# Mutating a nanobody against a MarR family regulator

The target was a bacterial MarR family transcriptional regulator.

Target sequence: MKRKTDHPPEIEPIQDKSRVEPPTATQAAAKEPVLAVMRELVRTYQAFYTYDEEHIRQLGLTVPQFDVICTLGNTPGMMMGQIAEKTLVTKGTLTGIVDRLEKKGLVRREVPPDNRRCFIVVLTVDGERVFEEVFPAHIAYMKERLSSLSHEEMQYIQRSLIRLREFF

Starting nanobody, numbered sequentially along its chain: QVQLQESGGGLVQAGGSLRLSCKASGITVSDYIMTWYRQAPGKERELVALIFSNGFTNTVDSVKGRFTISRDNVQNTVYLEMNNLKPEDTAVYYCNAYDPTKGVNYWGQGTQVTVSS

Modelled complex:
């Protein structure tokens, strides 16, 4: 018979004080300022990606295709490793994206005259034309959303993001 | 004011062909990204084909080789030539003019395409 009555008087004030516990390790970790910074970074990226993808979808491109086209724009071309380094596309998926862009006639592979052991990826004439239309338009689309930020505010945000990136 | 008027839809048997037209007024089609979208009942509207202001075209994989977008700048008209039509191509087809710099879309009222099996 483990039945008890609800008579114990210490439930009120002593229970409140005796029930105060130190935070668990997980509760303490959840309050660390570094977590708040990292969560805000992720939330900012997600908000940016959603806005970014909306524009890019209306251009008939996927986000990785657009990233590769814009990375190659204003360059003489670059090797696959360089493209992977400069985009959010992993090296393992990049070949397929370049193949799709090549089938669309927007990029081609070249063997540079001064280095026959490797190839670079370059924009075709059509790829350059698409880049010339979509890149300034995309910057204008981004500028419109961020139109209330001053140049000084943008520089401050940029410096803060560079500082954060240096720790990784 | 901007108006886009689609025509050329209808009922066709599988394997058949249709040509859709989108006549524009109030804009010059060569200044915009002109796009055909379609929406089947109960589904989201999807991009089918587009033509950039420079004339380069892009077509989704599901209709590549069967559908061709083109533009006549003199008539200010955009076309969608649809060949080897399948029942899954049944949808309302919409013409769209997109100004990517301002993020502004203009839409036609749509034309029904029905492909019978």
């Amino acid at each position: 018979m483990k039945r008890k009555t609800d008579h114990p008087p210490e439930i009120e004030p002593i229970q409140d004080k005796s029930r105060v516990e130190p935070p668990t390790a997980t509760q303490a970790a959840a309050k660390e300022p570094v977590l708040a910074v990292m969560r805000e970074l992720v939330r900012t990226y997600q908000a940016f990606y959603t806005y970014d993808e909306e524009h890019i979808r209306q251009l008939g491109l996927t986000v990785p295709q657009f990233d590769v086209i814009c990375t190659l724009g204003n360059t003489p071309g670059m090797m696959m490793g360089q493209i992977a380094e400069k985009t959010l596309v992993t090296k393992g998926t990049l070949t397929g994206i370049v193949d799709r862009l090549e089938k669309k006639g927007l990029v081609r592979r070249e063997v540079p005259p001064d280095n026959r052991r490797c190839f670079i990826v370059v924009l075709t004439v059509d790829g350059e034309r698409v880049f010339e239309e979509v890149f300034p338009a995309h910057i204008a689309y981004m500028k419109e959303r961020l139109s209330s930020l001053s140049h000084e505010e943008m520089q401050y945000i940029q410096r803060s993001l560079i500082r954060l990136r240096e720790f990784f | 004011q901007v108006q886009l008027q689609e025509s050329g839809g209808g009922l066709v048997q599988a394997g058949g062909s249709l040509r859709l037209s989108c006549k524009a007024s109030g804009i010059t089609v060569s200044d915009y990204i002109m796009t055909w979208y379609r929406q089947a009942p109960g589904k989201e509207r999807e991009l089918v084909a587009l033509i950039f202001s420079n004339g380069f075209t892009n077509t989704v994989d599901s209709v590549k080789g069967r559908f061709t977008i083109s533009r006549d700048n003199v008539q200010n008209t955009v076309y969608l030539e649809m060949n080897n039509l399948k029942p899954e191509d049944t949808a309302v087809y919409y013409c769209n003019a997109y100004d990517p710099t301002k993020g502004v879309n203009y839409w036609g009222q749509g034309t029904q395409v029905t492909v019978s099996s």

All structures and binding effects described here were computed, and none was measured in an experiment.

## CDR3 beside the target's H55 and Q58

The first variant, Y98Q in the nanobody's CDR3 loop, was predicted to be neutral. Y98 had rested against the target's H55 and Q58, whereas glutamine hydrogen-bonded to H55. Nearby, binder P100 gained a backbone hydrogen bond with target A137, and binder N105 lost its bond to Q58. These changes may have cancelled out. The starting design remained the template, the best design so far and the basis for the next variant.

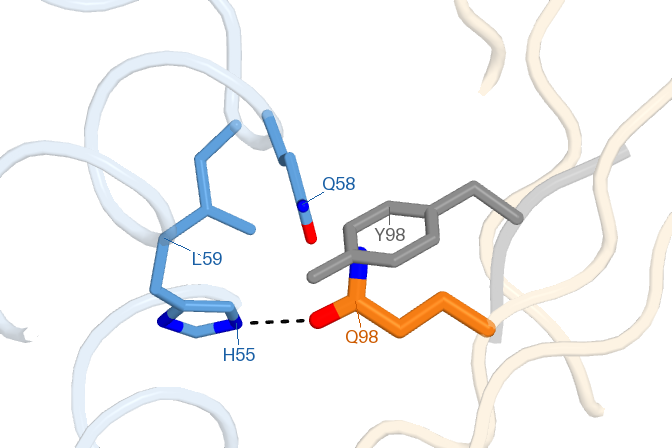
Y98Q beside target H55, Q58 and L59, with the old side chain in gray, the new one in orange and target residues in blue. Only one of the repeated predictions is pictured each time, with dashes for its possible hydrogen bonds; some don't hold up in repeat predictions, and the text doesn't count them.

## CDR2 across the target's K104, V130 and E133

F56Y, in CDR2, was predicted to be beneficial. Tyrosine kept the ring's contacts with target L106, D126 and V130 and added a hydrogen bond to the backbone of target K104. Gaining a polar contact without giving up packing probably explained the improvement, and this variant became the template.

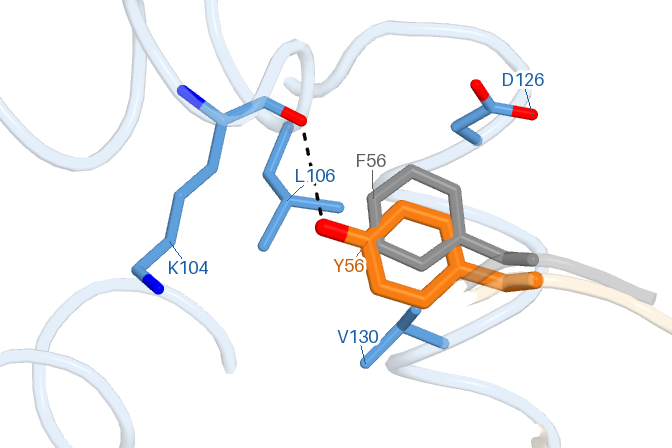
F56Y among target K104, L106, D126 and V130.

Combining Y56F, N58Y and P100Y was predicted to be strongly deleterious. In the template, Y56 had hydrogen-bonded to target K104, N58 to target G60 and K104, and the backbone of P100 to target H55. The variant could not be placed reliably on the target, so the damage could not be traced to any one mutation.

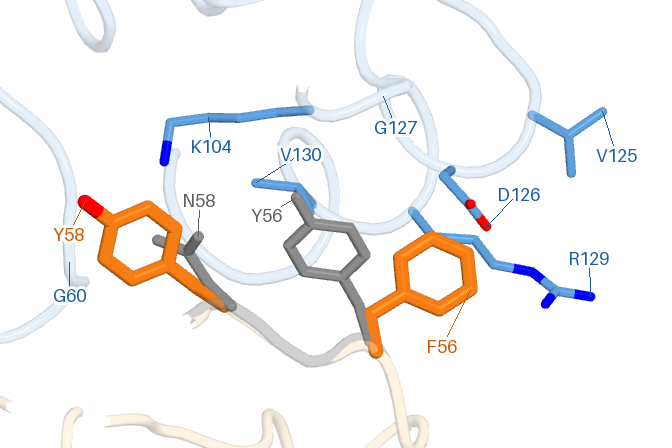
Y56F and N58Y near target G60, K104, D126 and V130, with the variant laid onto the template's pose.

On its own, F52R was also predicted to be highly deleterious. F52 had lain against target L59, V130, E133 and V134, a largely hydrophobic patch on helices. With arginine, no convincing complex emerged. A charged side chain was probably a poor replacement for the ring there, even with the acidic E133 close by.

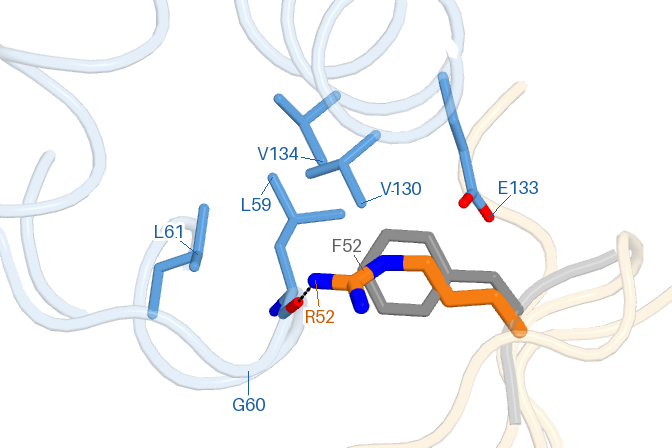
F52R facing target L59, V130, E133 and V134.

The CDR2 pair N54S and N58Y was predicted to be beneficial and was carried forward. Serine lost the asparagine's hydrogen bond to the backbone of target R129 but kept its own backbone bond to target E133. Y58 exchanged hydrogen bonds with target G60 and K104 for packing against K104, whose long aliphatic stem can suit an aromatic ring. Neither mutation was tested alone, so the credit belonged to the pair.

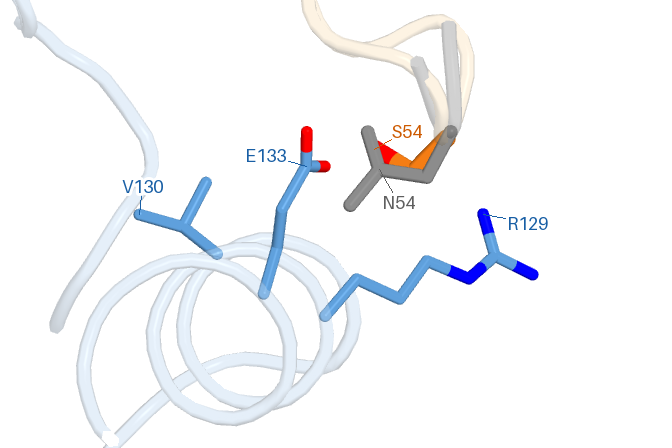
N54S next to target R129, V130 and E133.

## The E133 contact and the edges of the interface

A variant carrying S53T and T59S in CDR2 and G103N in CDR3 was predicted to be severely deleterious. S53 had held target E133 through both backbone and side chain. The nanobody now sat in a different pose, with T53 bonding to and packing against target E110. Binder position 59 had no steady contact before or after, and N103 lost the glycine's faint contact with target Y141.

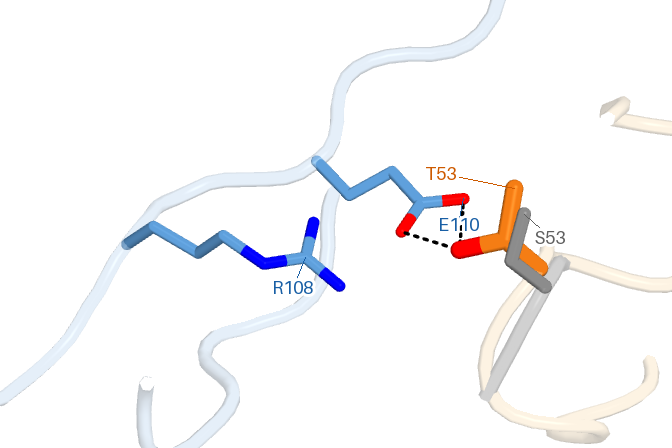
S53T near target R108 and E110, with the template laid onto the variant's pose.

G103N alone was likewise predicted to be strongly deleterious. Where glycine had grazed target Y141, asparagine found no lasting partner, and the pose again changed. That small contact hardly explained so large an effect. Glycine's flexibility may have mattered to the loop in this particular template.

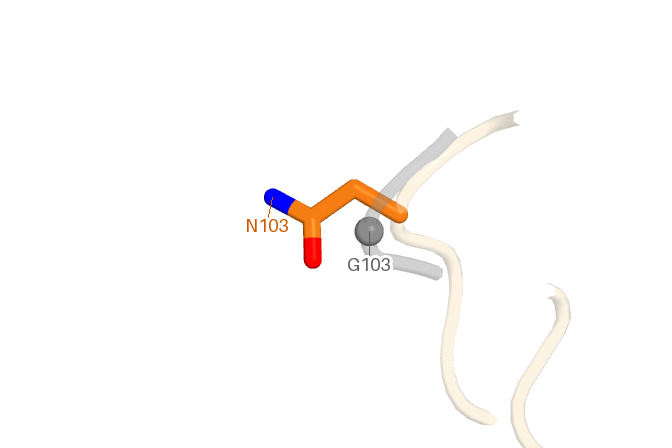
G103N with the template laid onto the variant's pose and no target residue close enough to draw.

The other two mutations, S53T and T59S, were together predicted to be neutral. Threonine, which also carries a hydroxyl, preserved the hydrogen bonds to target E133 and added some packing, while S59 made no steady contact. This pointed to G103N as the likely cause of the triple variant's decline. The template stayed unchanged.

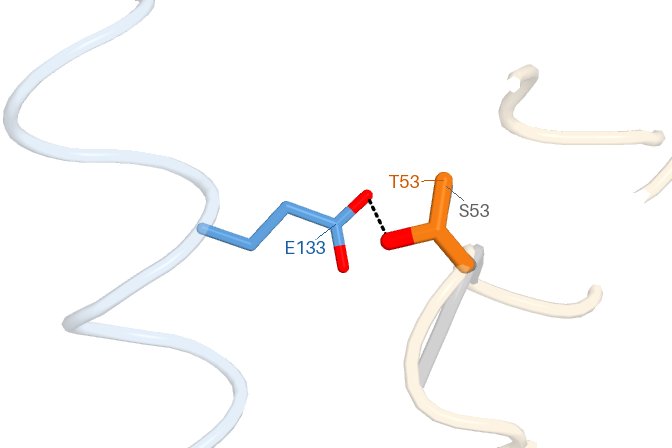
S53T beside target E133.

## The CDR2 face from target L59 to V134

Introducing L50F, F52N and Y58N together was predicted to be highly deleterious. L50 and F52 had both touched target L59, with F52 also covering V130, E133 and V134, and Y58 had leaned on target K104. The variant had no trustworthy pose. Putting a small polar residue over the hydrophobic patch was a plausible cause, though the other mutations could have contributed.

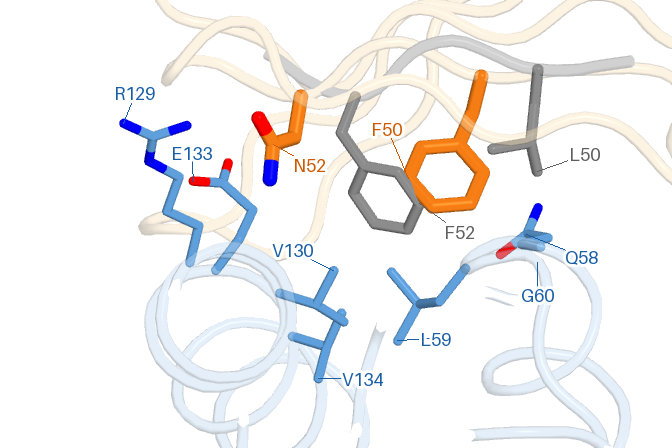
F52N and L50F near target L59, V130, E133 and V134.

As a single mutation, S53T was predicted to be neutral and was not adopted. Both serine and threonine bonded to target E133 through backbone and side chain, and the extra packing from threonine brought no evident advantage.

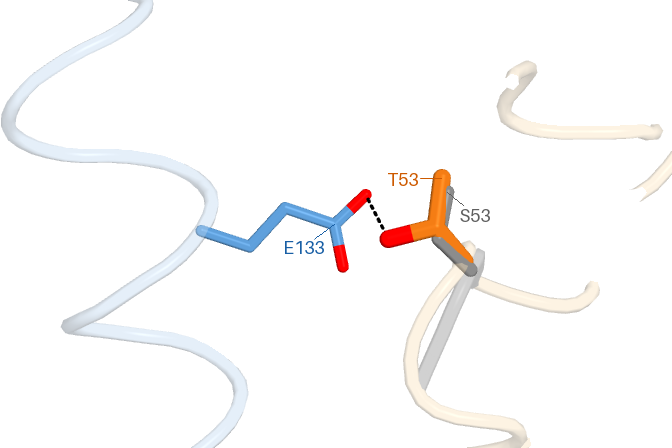
The single mutation S53T at target E133.

The combination of Y56R, Y58M and Y98G was predicted to be severely deleterious. It removed the rings that had met target L106, D126 and V130 (Y56), K104 (Y58), and H55, Q58 and L59 (Y98). No dependable binding mode remained, perhaps because so much packing surface disappeared at once.

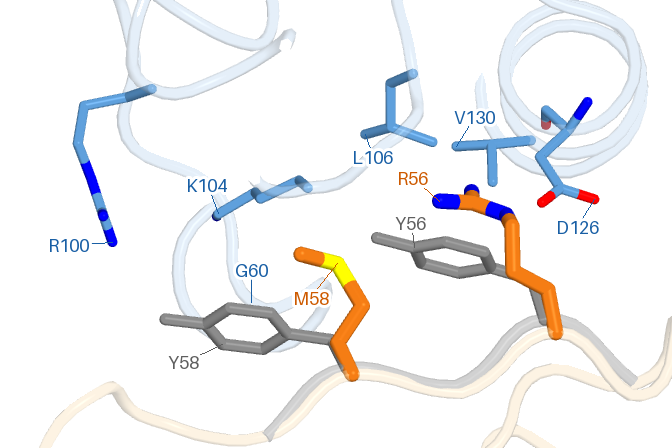
Y56R and Y58M near target K104, L106, D126 and V130, with the variant laid onto the template's pose.

F52G was predicted to be strongly deleterious too. Glycine left no side chain to cover target L59, V130, E133 and V134, and the nanobody's placement became uncertain. Together with F52R, this suggested that the patch needed hydrophobic bulk.

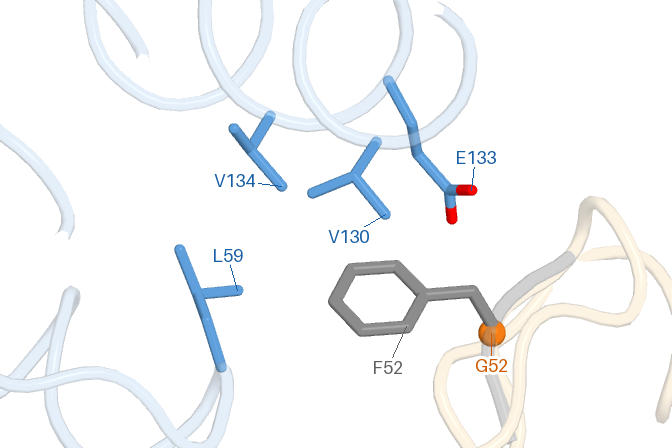
F52G opposite target L59, V130, E133 and V134, with the variant laid onto the template's pose.

## Around the target's K104 and Y141

Y58N, T59S and G103N were jointly predicted to be beneficial, and the variant became the template. The restored N58 only brushed target K104, and S59 still had no steady partner, but N103 now hydrogen-bonded to target Q58 and packed against Y141. Binder Y98 gained a bond to Q58 while leaving H55, and binder T101 reached target A137. Binder S54 traded its backbone bond to E133 for packing on R129.

G103N had thus been predicted to be deleterious alone, yet formed part of a beneficial set. The accompanying CDR2 mutations may have let CDR3 settle differently, although the contacts did not show how.

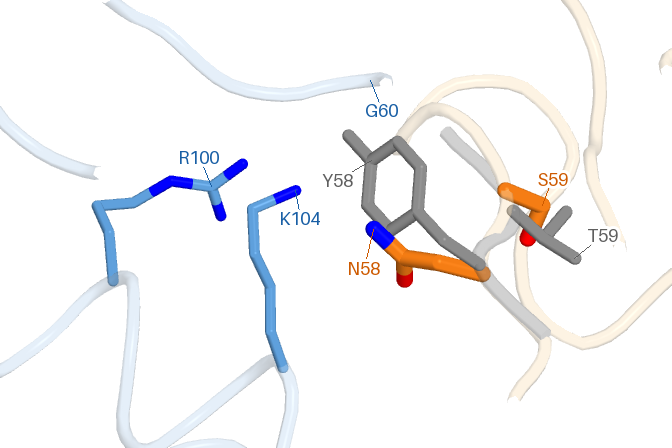
Y58N and T59S near target G60, R100 and K104.

Pairing F52P with Y56L was predicted to be highly deleterious. Both rings had lain against target V130 and its neighbors, and Y56 had also bonded to the backbone of target K104. The variant yielded no credible complex. Proline may have both uncovered the hydrophobic patch and strained CDR2, but its effect was not separated from leucine's.

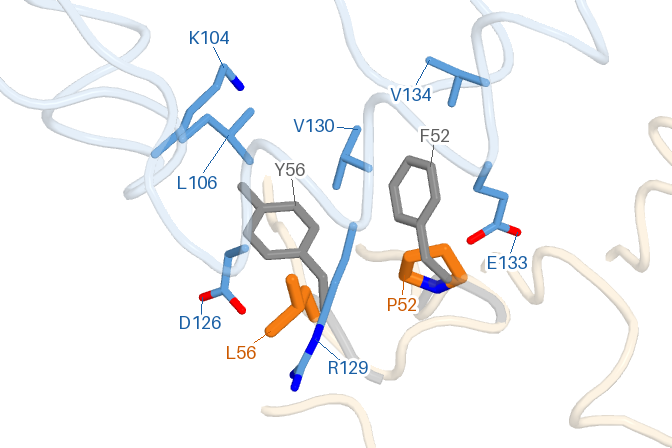
Y56L and F52P near target K104, L106, V130 and V134, with the variant laid onto the template's pose.

Y56I was predicted to be neutral. Isoleucine gave up the bond to target K104 and the contact with L106, but packed against D126, R129 and V130. Binder L47 and N58 picked up contacts with target G60, and binder K64 bonded to the backbone of target K103. Meanwhile, binder F52 and T101 lost touch with L59 and A137, respectively. The gains seemingly offset the losses, and the template kept Y56.

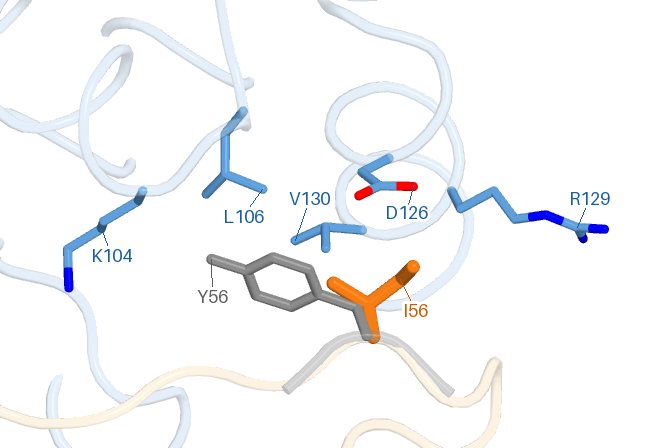
Y56I among target K104, L106, D126, R129 and V130.

## CDR3 against the target's H55, Q58 and A137

In CDR3, P100Q was predicted to be severely deleterious. Proline had sat against target A137 while its backbone hydrogen-bonded to target H55. With glutamine, no pose could be trusted. The rigid proline ring may have held the loop in a shape that served both contacts.

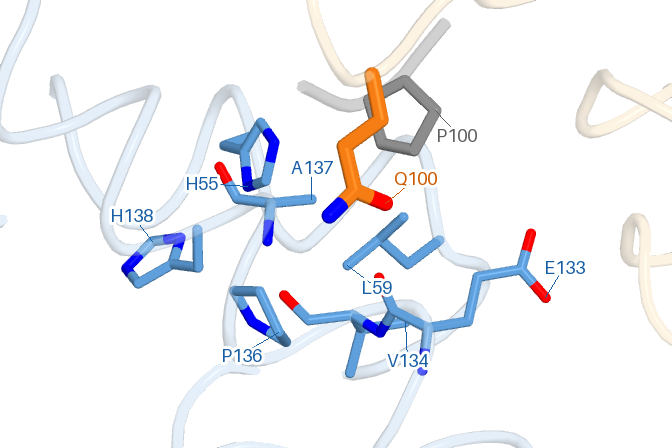
P100Q near target H55, V134 and A137, with the variant laid onto the template's pose.

Y98V was also predicted to be strongly deleterious. Tyrosine had both packed against and bonded to target Q58, whereas valine made no steady contact. The losses spread: binder F52 left target L59, binder D61 lost its salt bridge to target R100, and binder P100 lost its bond to H55. New contacts from binder I33, L47 and N58 apparently did not compensate. Since glutamine had been tolerated in the starting design, valine may have lacked the necessary reach or polarity.

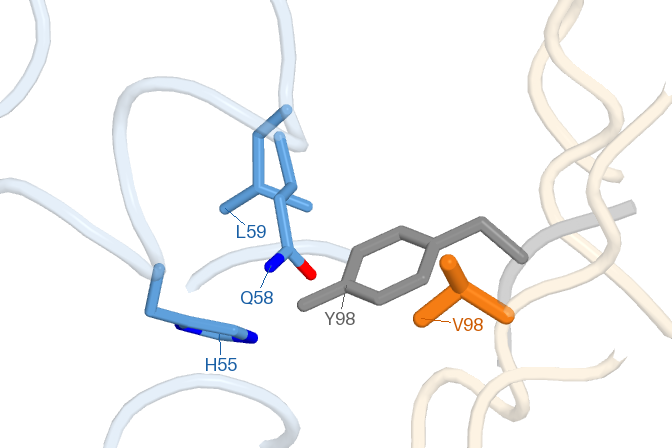
Y98V beside target H55, Q58 and L59.

## The whole interface

The best design overall was the template produced by Y58N, T59S and G103N. It differed from the start by N54S, F56Y, T59S and G103N, a set predicted to be strongly beneficial, and its interface was modelled with confidence.

Its sequence was: QVQLQESGGGLVQAGGSLRLSCKASGITVSDYIMTWYRQAPGKERELVALIFSSGYTNSVDSVKGRFTISRDNVQNTVYLEMNNLKPEDTAVYYCNAYDPTKNVNYWGQGTQVTVSS

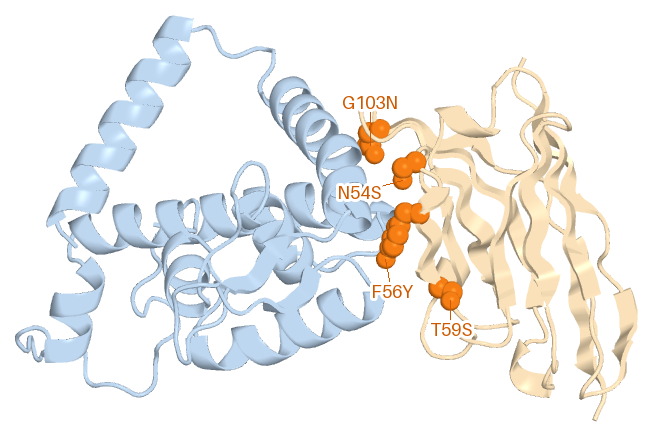
The final complex, with the target in pale blue, the nanobody in pale orange and side chains that differ from the start as orange spheres.

The predictions favored a binder with a hydrophobic center in CDR2. F52 covered target L59, V130 and V134, supported by L50, and every variant that replaced it fared far worse. Binder position 56 suited a side chain that could pack on target D126 and V130, with tyrosine preferred to phenylalanine and isoleucine matching tyrosine in a later template. At position 53, either serine or threonine supplied a hydroxyl for target E133, while the framework's acidic D61 paired with target R100.

In CDR3, the predictions favored proline at 100 and a side chain at 98 long and polar enough to engage target H55 or Q58. Asparagine at 103 reached target Q58 and Y141 only alongside Y58N and T59S, so those mutations were best treated as a group. The changes to avoid were charge or lost bulk at 52, a short branched residue at 98, replacement of P100, and removal of several aromatic contacts at once.